Student: How does a binder grip a site that mixes hydrophobic strands with loops full of exposed backbone and small polar side chains? The target is a Rieske domain-containing protein from an unclassified Meiothermus.

Target sequence: MKRRLLLKGLLGLWAGPGAAQQPRVRVAAVSQFPEVGSYVNFSYLNRPATVIRVAKPPHITPQYLQAGPDVYLSGYLRECPHNGCEVRFHPSASTLLVCYCHGSLFRRADGRLEAGVAGEDLPGLRLELEGEDVVVVGLANPA

Starting minibinder: SYLREVLREMQRFYREEILRIEDPEERQEAMSDYFELVVEFYEEYQANPEKFKRTPREIVREFKRKFFAARRRRRAA

In silico complex, binder last:
Amino acid sequence: MKRRLLLKGLLGLWAGPGAAQQPRVRVAAVSQFPEVGSYVNFSYLNRPATVIRVAKPPHITPQYLQAGPDVYLSGYLRECPHNGCEVRFHPSASTLLVCYCHGSLFRRADGRLEAGVAGEDLPGLRLELEGEDVVVVGLANPA
Amino acid sequence: SYLREVLREMQRFYREEILRIEDPEERQEAMSDYFELVVEFYEEYQANPEKFKRTPREIVREFKRKFFAARRRRRAA
Repeated sequence: MKRRLLLKGLLGLWAGPGAAQQPRVRVAAVSQFPEVGSYVNFSYLNRPATVIRVAKPPHITPQYLQAGPDVYLSGYLRECPHNGCEVRFHPSASTLLVCYCHGSLFRRADGRLEAGVAGEDLPGLRLELEGEDVVVVGLANPA
Repeated sequence: SYLREVLREMQRFYREEILRIEDPEERQEAMSDYFELVVEFYEEYQANPEKFKRTPREIVREFKRKFFAARRRRRAA
């Protein structure tokens, strides 16, 4: 049975608000990340988000999607963990993301808090490849 | 550590001076000038940490001097 047709047969119990679904969202083709530092901003669950091509990490962990021989991608919500302020790219900052609300600095390479009052790292995204497309499939650390 | 001490003092300056600017447009300009200089320091330090021979206090003093010089140029234009 195909997934879409089976859901129609489930008697209209389609939306389960108590067990929130994490939608799959196509972000971009891998070719839209031609070099380290390439990024795509988008919205996930109505929250600002990004996927960034990063340098090969010193230790490969599940946070990274390897989308090619030297293509490593990492994704984050662009929300400051302290108070939900939007975290932004700065034109002069090649390695950081910046929260203007209180000055917190986060590393693009791994989302970790470099300095500031945020107290936590940026929330991560789970990434997969679907063919040649980068897809967000959920939050990395759902509460 | 050297990096953490410098950034802590810069962020104290941000909270105590820049975020307290009442005029929203002036505050936005100051925030932009601040982050330009913070990022410049951070990336230069990460590229060549061994070249930083001055104390954290001396680095922060120069950072503030550059910040206020940039603001004076912006106001005079």

Tutor: It has to balance packing with hydrogen bonds. Initially, binder helix 1 contributes L7, Q11 and Y14, and helix 2 contributes M31, F35, E36, V39, Y42 and E43. All structures and binding effects here are computed, not measured, and may be mistaken.

Student: Does the first trial, Q11E with Y42W, give a stronger or weaker binder than the parent sequence, our best so far?

Tutor: A weaker one, as predicted. E11 trades hydrogen bonds to the backbone of target G103, A115 and G116 for one to V117. W42 keeps the bond to target E114 and packs more widely. Glutamate cannot donate to backbone carbonyls, which may matter, but neither change is isolated.

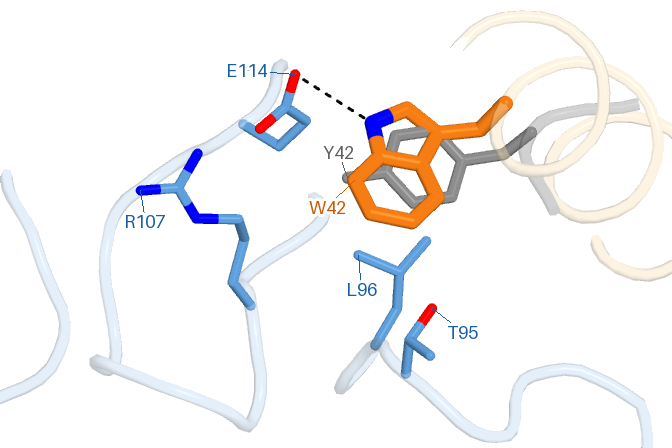
Y42W beside target T95, L96, R107 and E114, with the old side chain gray, the new orange and the target blue. In every panel, a dashed line is a polar contact in that particular model; the text counts only contacts that most of the models share.

Student: Can M31W with Y42L be regarded as beneficial?

Tutor: No, it is predicted to be highly detrimental. In the parent, M31 lies against target Y100, and Y42 meets target L96 and E114. The variant cannot be placed reliably, so contacts offer no explanation.

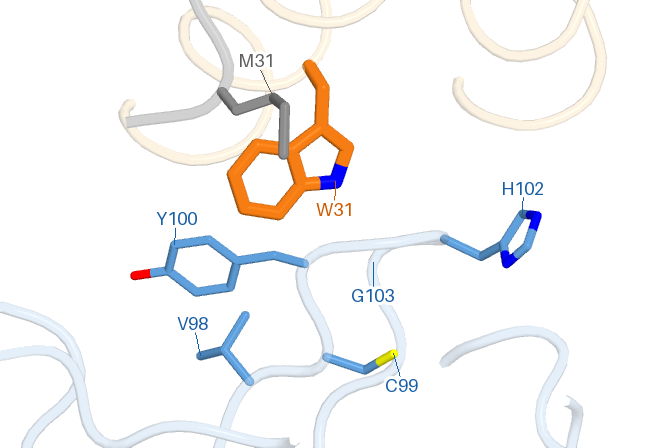
M31W near target V98, C99, Y100, H102 and G103.

Student: After M31Q and R71L, does the binder attach better?

Tutor: Yes, it is expected to, and both changes enter the parent sequence. Q31 still rests against target Y100 and adds a hydrogen bond to its backbone. That plausibly helps, though a contribution from R71L, on helix 3 without lasting target contact, cannot be excluded.

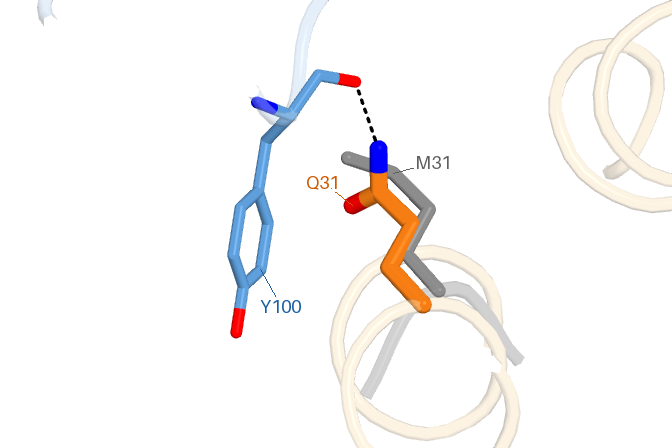
M31Q beside target Y100.

Student: Is the L19F variant stronger or weaker?

Tutor: Much weaker, by prediction. L19, on helix 1, grazes target Y100 and C101, whereas F19 meets H102. Binder Y14 loses its packing against Y100, and Q11 its bond to target G116, suggesting that the ring displaces helix 1.

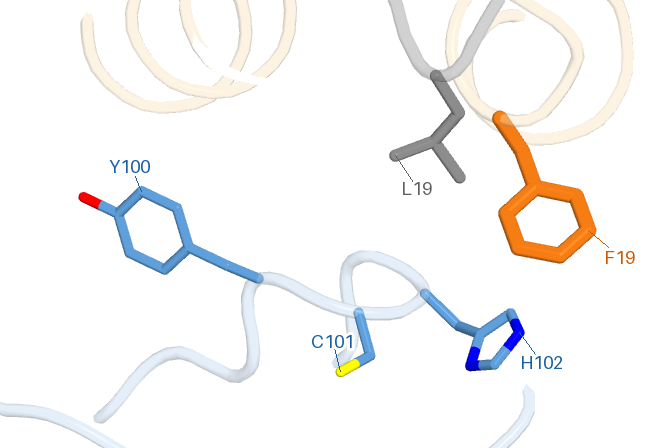
L19F near target Y100, C101 and H102.

Student: Is L19A beneficial for engaging the target?

Tutor: No, it is modelled as detrimental. Alanine loses even that light contact. With both larger and smaller residues faring worse, leucine's size seems to suit this spot.

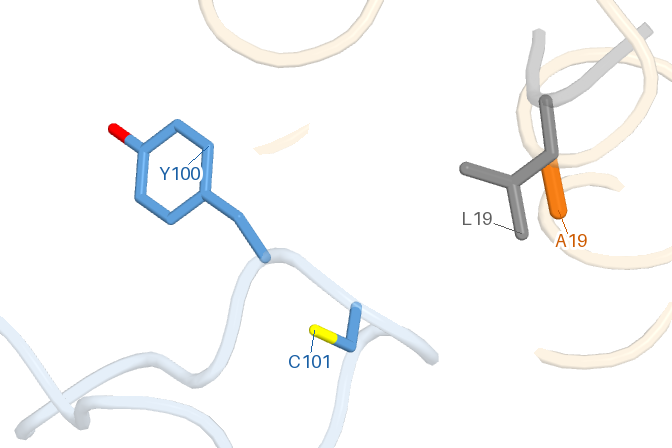
L19A near target Y100 and C101.

Student: Does the binder attach better with Y14L and E43F?

Tutor: No, predicted attachment is far poorer. The parent's Y14 bonds to the backbone of target Y100 and nestles against Y100, H102 and G103, while E43 bonds to target S94 and T95. No dependable arrangement emerges for the variant, and either change could be responsible.

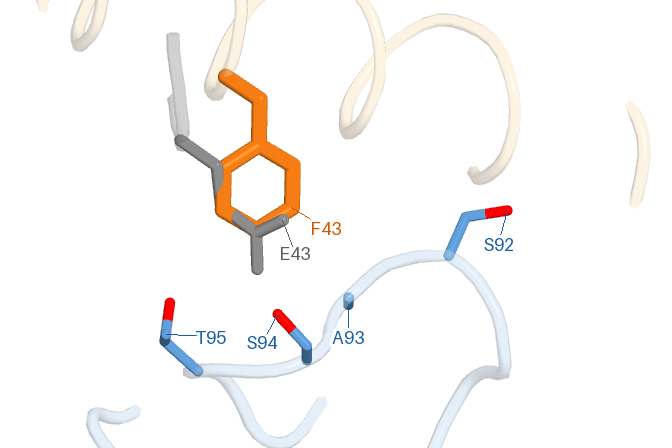
E43F beside target S92, A93, S94 and T95.

Student: Which describes Y14R alone, stronger or weaker?

Tutor: Far weaker, the prediction says. Arginine bonds to the backbone of target Y100, C101 and H102, but packs only against H102, and binder Q31 loses its hold on Y100. Extra hydrogen bonds apparently cannot replace the ring's fit.

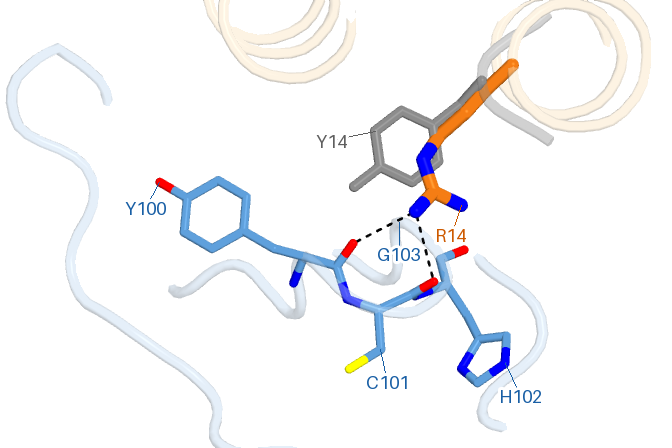
Y14R beside target Y100, C101, H102 and G103.

Student: Can Y14Q with E36H be called beneficial?

Tutor: No, it is computed to be very harmful. Binder E36 only skims target H90 and S92 in the parent, so I suspect the loss of the Y14 ring, but the variant's placement is too uncertain to tell.

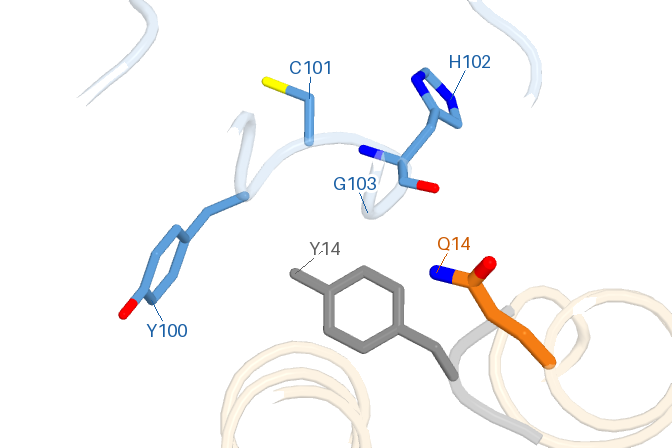
Y14Q near target Y100, C101, H102 and G103.

Student: After Q11I, does the binder attach better than before?

Tutor: Yes, predicted attachment improves, and Q11I is kept. Isoleucine gives up hydrogen bonds to the backbone of target G103 and G116 and packs against G103 and A115, while binder L7 gains contact with target L105. These small target residues seem to welcome nonpolar cover.

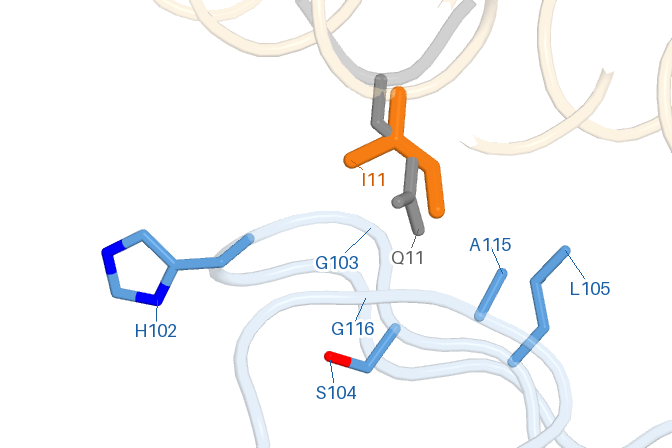
Q11I among target H102, G103, S104, L105, A115 and G116.

Student: Do L3N and E43A make a stronger binder or a weaker one?

Tutor: A much weaker one is predicted. The parent's L3, on helix 1, brushes target E114, and E43 bonds to target S94 and T95. Alanine cannot make those bonds, but without a trustworthy model of this variant the cause stays open.

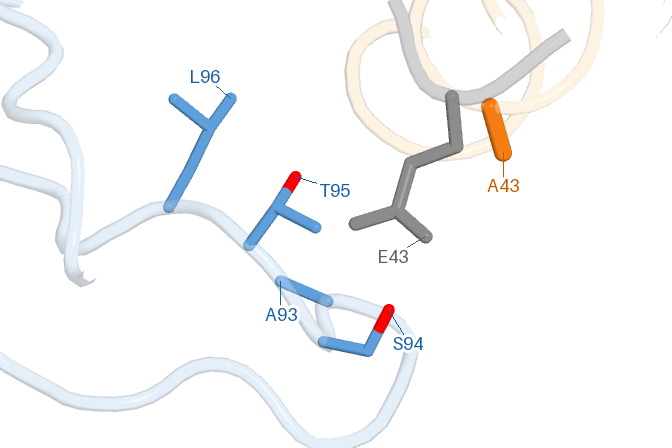
E43A, laid onto the earlier design's pose, near target A93, S94, T95 and L96.

Student: Is V39G beneficial?

Tutor: Yes, it is predicted to help, and it joins the parent sequence. Valine presses against target S92 and A93, which glycine hardly reaches. The backbone of binder S32 gains a bond to target H90, while binder E36 and E43 each lose a hydrogen bond but gain packing. Removing bulk may let helix 2 settle against this loop.

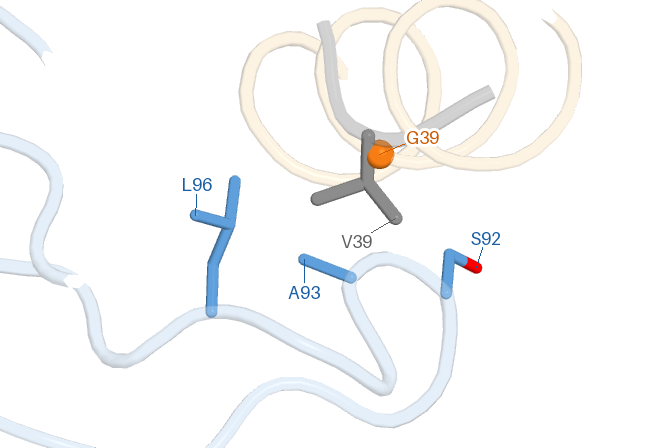
V39G beside target S92, A93 and L96.

Student: Does L3A make the binder attach better?

Tutor: No, modelled attachment is about as before, so L3 stays. Its faint contact with target E114 disappears. Binder R4 gains a bond to that residue's backbone but nears the like-charged target R107, effects that may cancel.

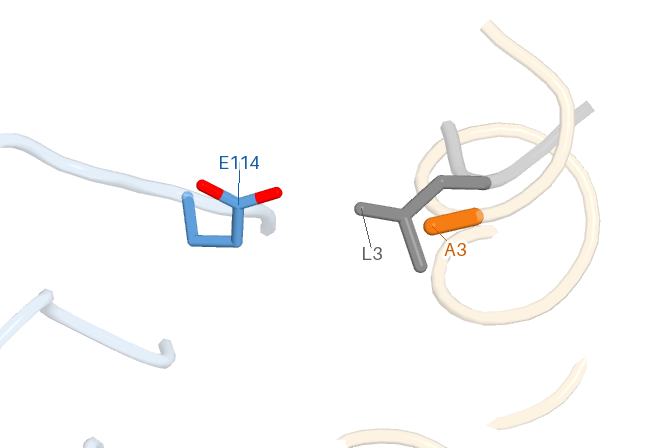
L3A near target E114.

Student: Is E36Y stronger or weaker than the parent sequence?

Tutor: Neither; predicted binding is equivalent. Tyrosine leans on target S92 as glutamate does, and its ring finds no new partner.

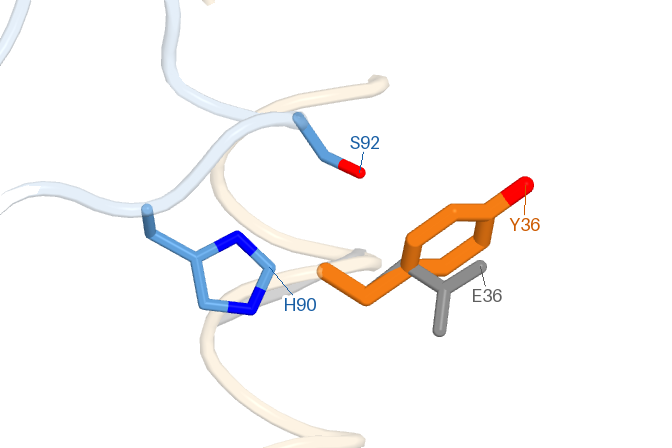
E36Y beside target H90 and S92.

Student: Can E36S be regarded as beneficial?

Tutor: No, it is computed to be inconsequential. Serine exchanges packing against target S92 for hydrogen bonds to H90, apparently an even trade.

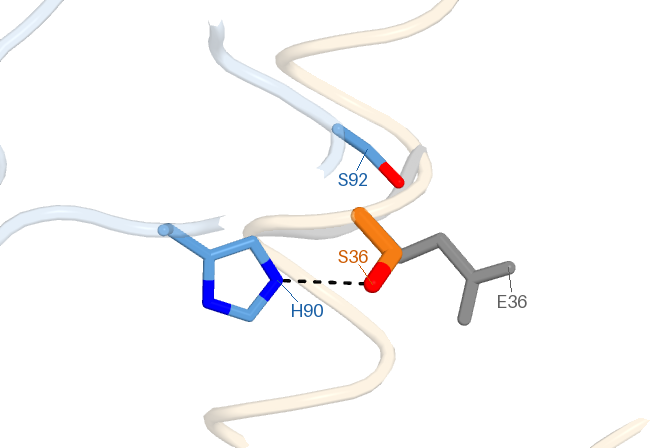
E36S beside target H90 and S92.

Student: With E36A and F68R, is attachment better?

Tutor: No, it is expected to stay about the same. A36 scarcely meets target H90 and S92, and binder E43 loses contact with target A93. Binder position 68, on helix 3, has no stable target contact either way. The parent keeps E36 and F68.

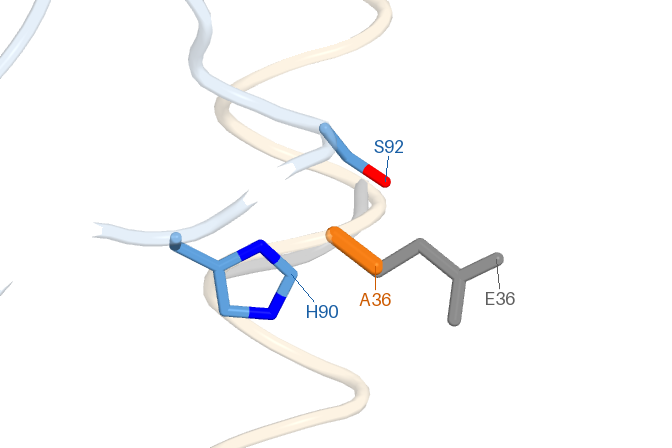
E36A beside target H90 and S92.

Student: Which better describes E43S, stronger or weaker?

Tutor: Neither, by prediction, so E43 remains. Serine forfeits the hydrogen bonds to target S94 and T95, while binder S32 adds one to target H90. That may compensate, and it cautions against blaming position 43 alone for the earlier paired losses.

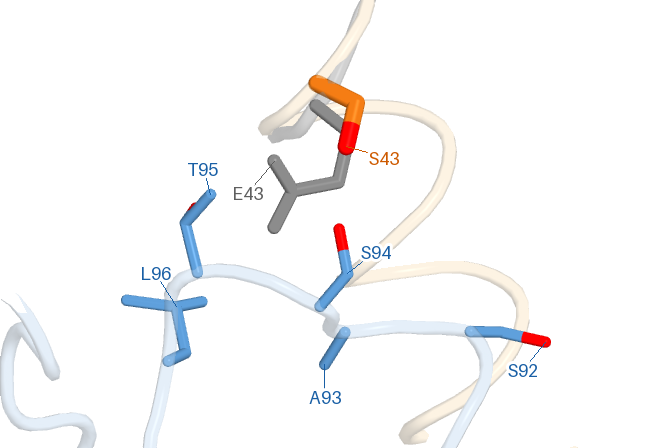
E43S near target S92, A93, S94, T95 and L96.

Student: Is Y14F with F35G beneficial?

Tutor: No, the predicted effect is negligible, and neither is kept. F14 loses the bond to the backbone of target Y100 but retains the ring's packing. G35 gives up broad contact with target H90, V98, Y100, G103 and L105, yet binder Y34 now packs against V98 and bonds to the G103 backbone, perhaps filling in.

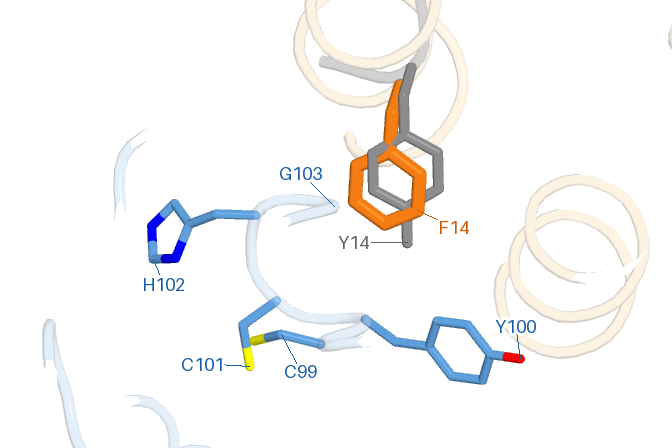
Y14F beside target C99, Y100, C101, H102 and G103.

Student: Which design is best overall?

Tutor: The one carrying Q11I, M31Q, V39G and R71L. It is predicted to bind far better than the start, with a confidently modelled interface.

Final sequence: SYLREVLREMIRFYREEILRIEDPEERQEAQSDYFELVGEFYEEYQANPEKFKRTPREIVREFKRKFFAALRRRRAA

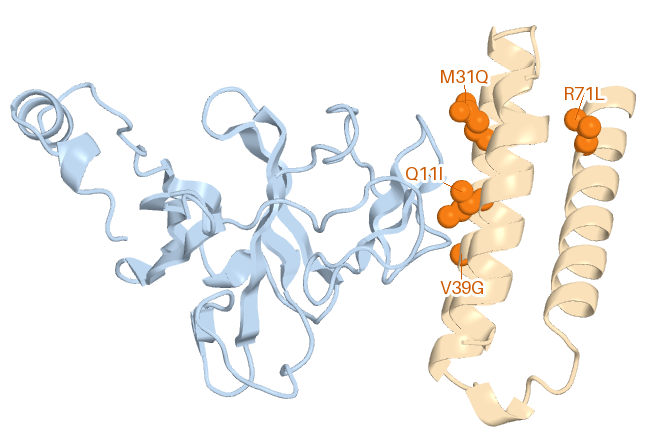
The final complex, with the target pale blue, the binder pale orange and side chains that differ from the start as orange spheres.

Student: What does this target want from a binder?

Tutor: On helix 1, the predictions favor nonpolar L7 and I11 over target G103, L105 and A115, a medium-sized leucine at 19, and an aromatic ring at 14 against target Y100, H102 and G103. That ring appears to matter more than its hydroxyl.

On helix 2, they favor a design with glutamine at 31, bonding to the backbone of target Y100, and glycine at 39 beside target S92 and A93. Binder F35 and Y42 supply aromatic packing, although a neighbor may stand in for F35. Position 36 accepts varied side chains, and 43 tolerates serine, at least with G39 present.

The predictions discourage arginine at 14 and either phenylalanine or alanine at 19. Other nonaromatic residues at 14, glutamate at 11, tryptophan at 31, replacements of Y42 and nonpolar residues at 43 also look risky, though that evidence comes only from paired changes.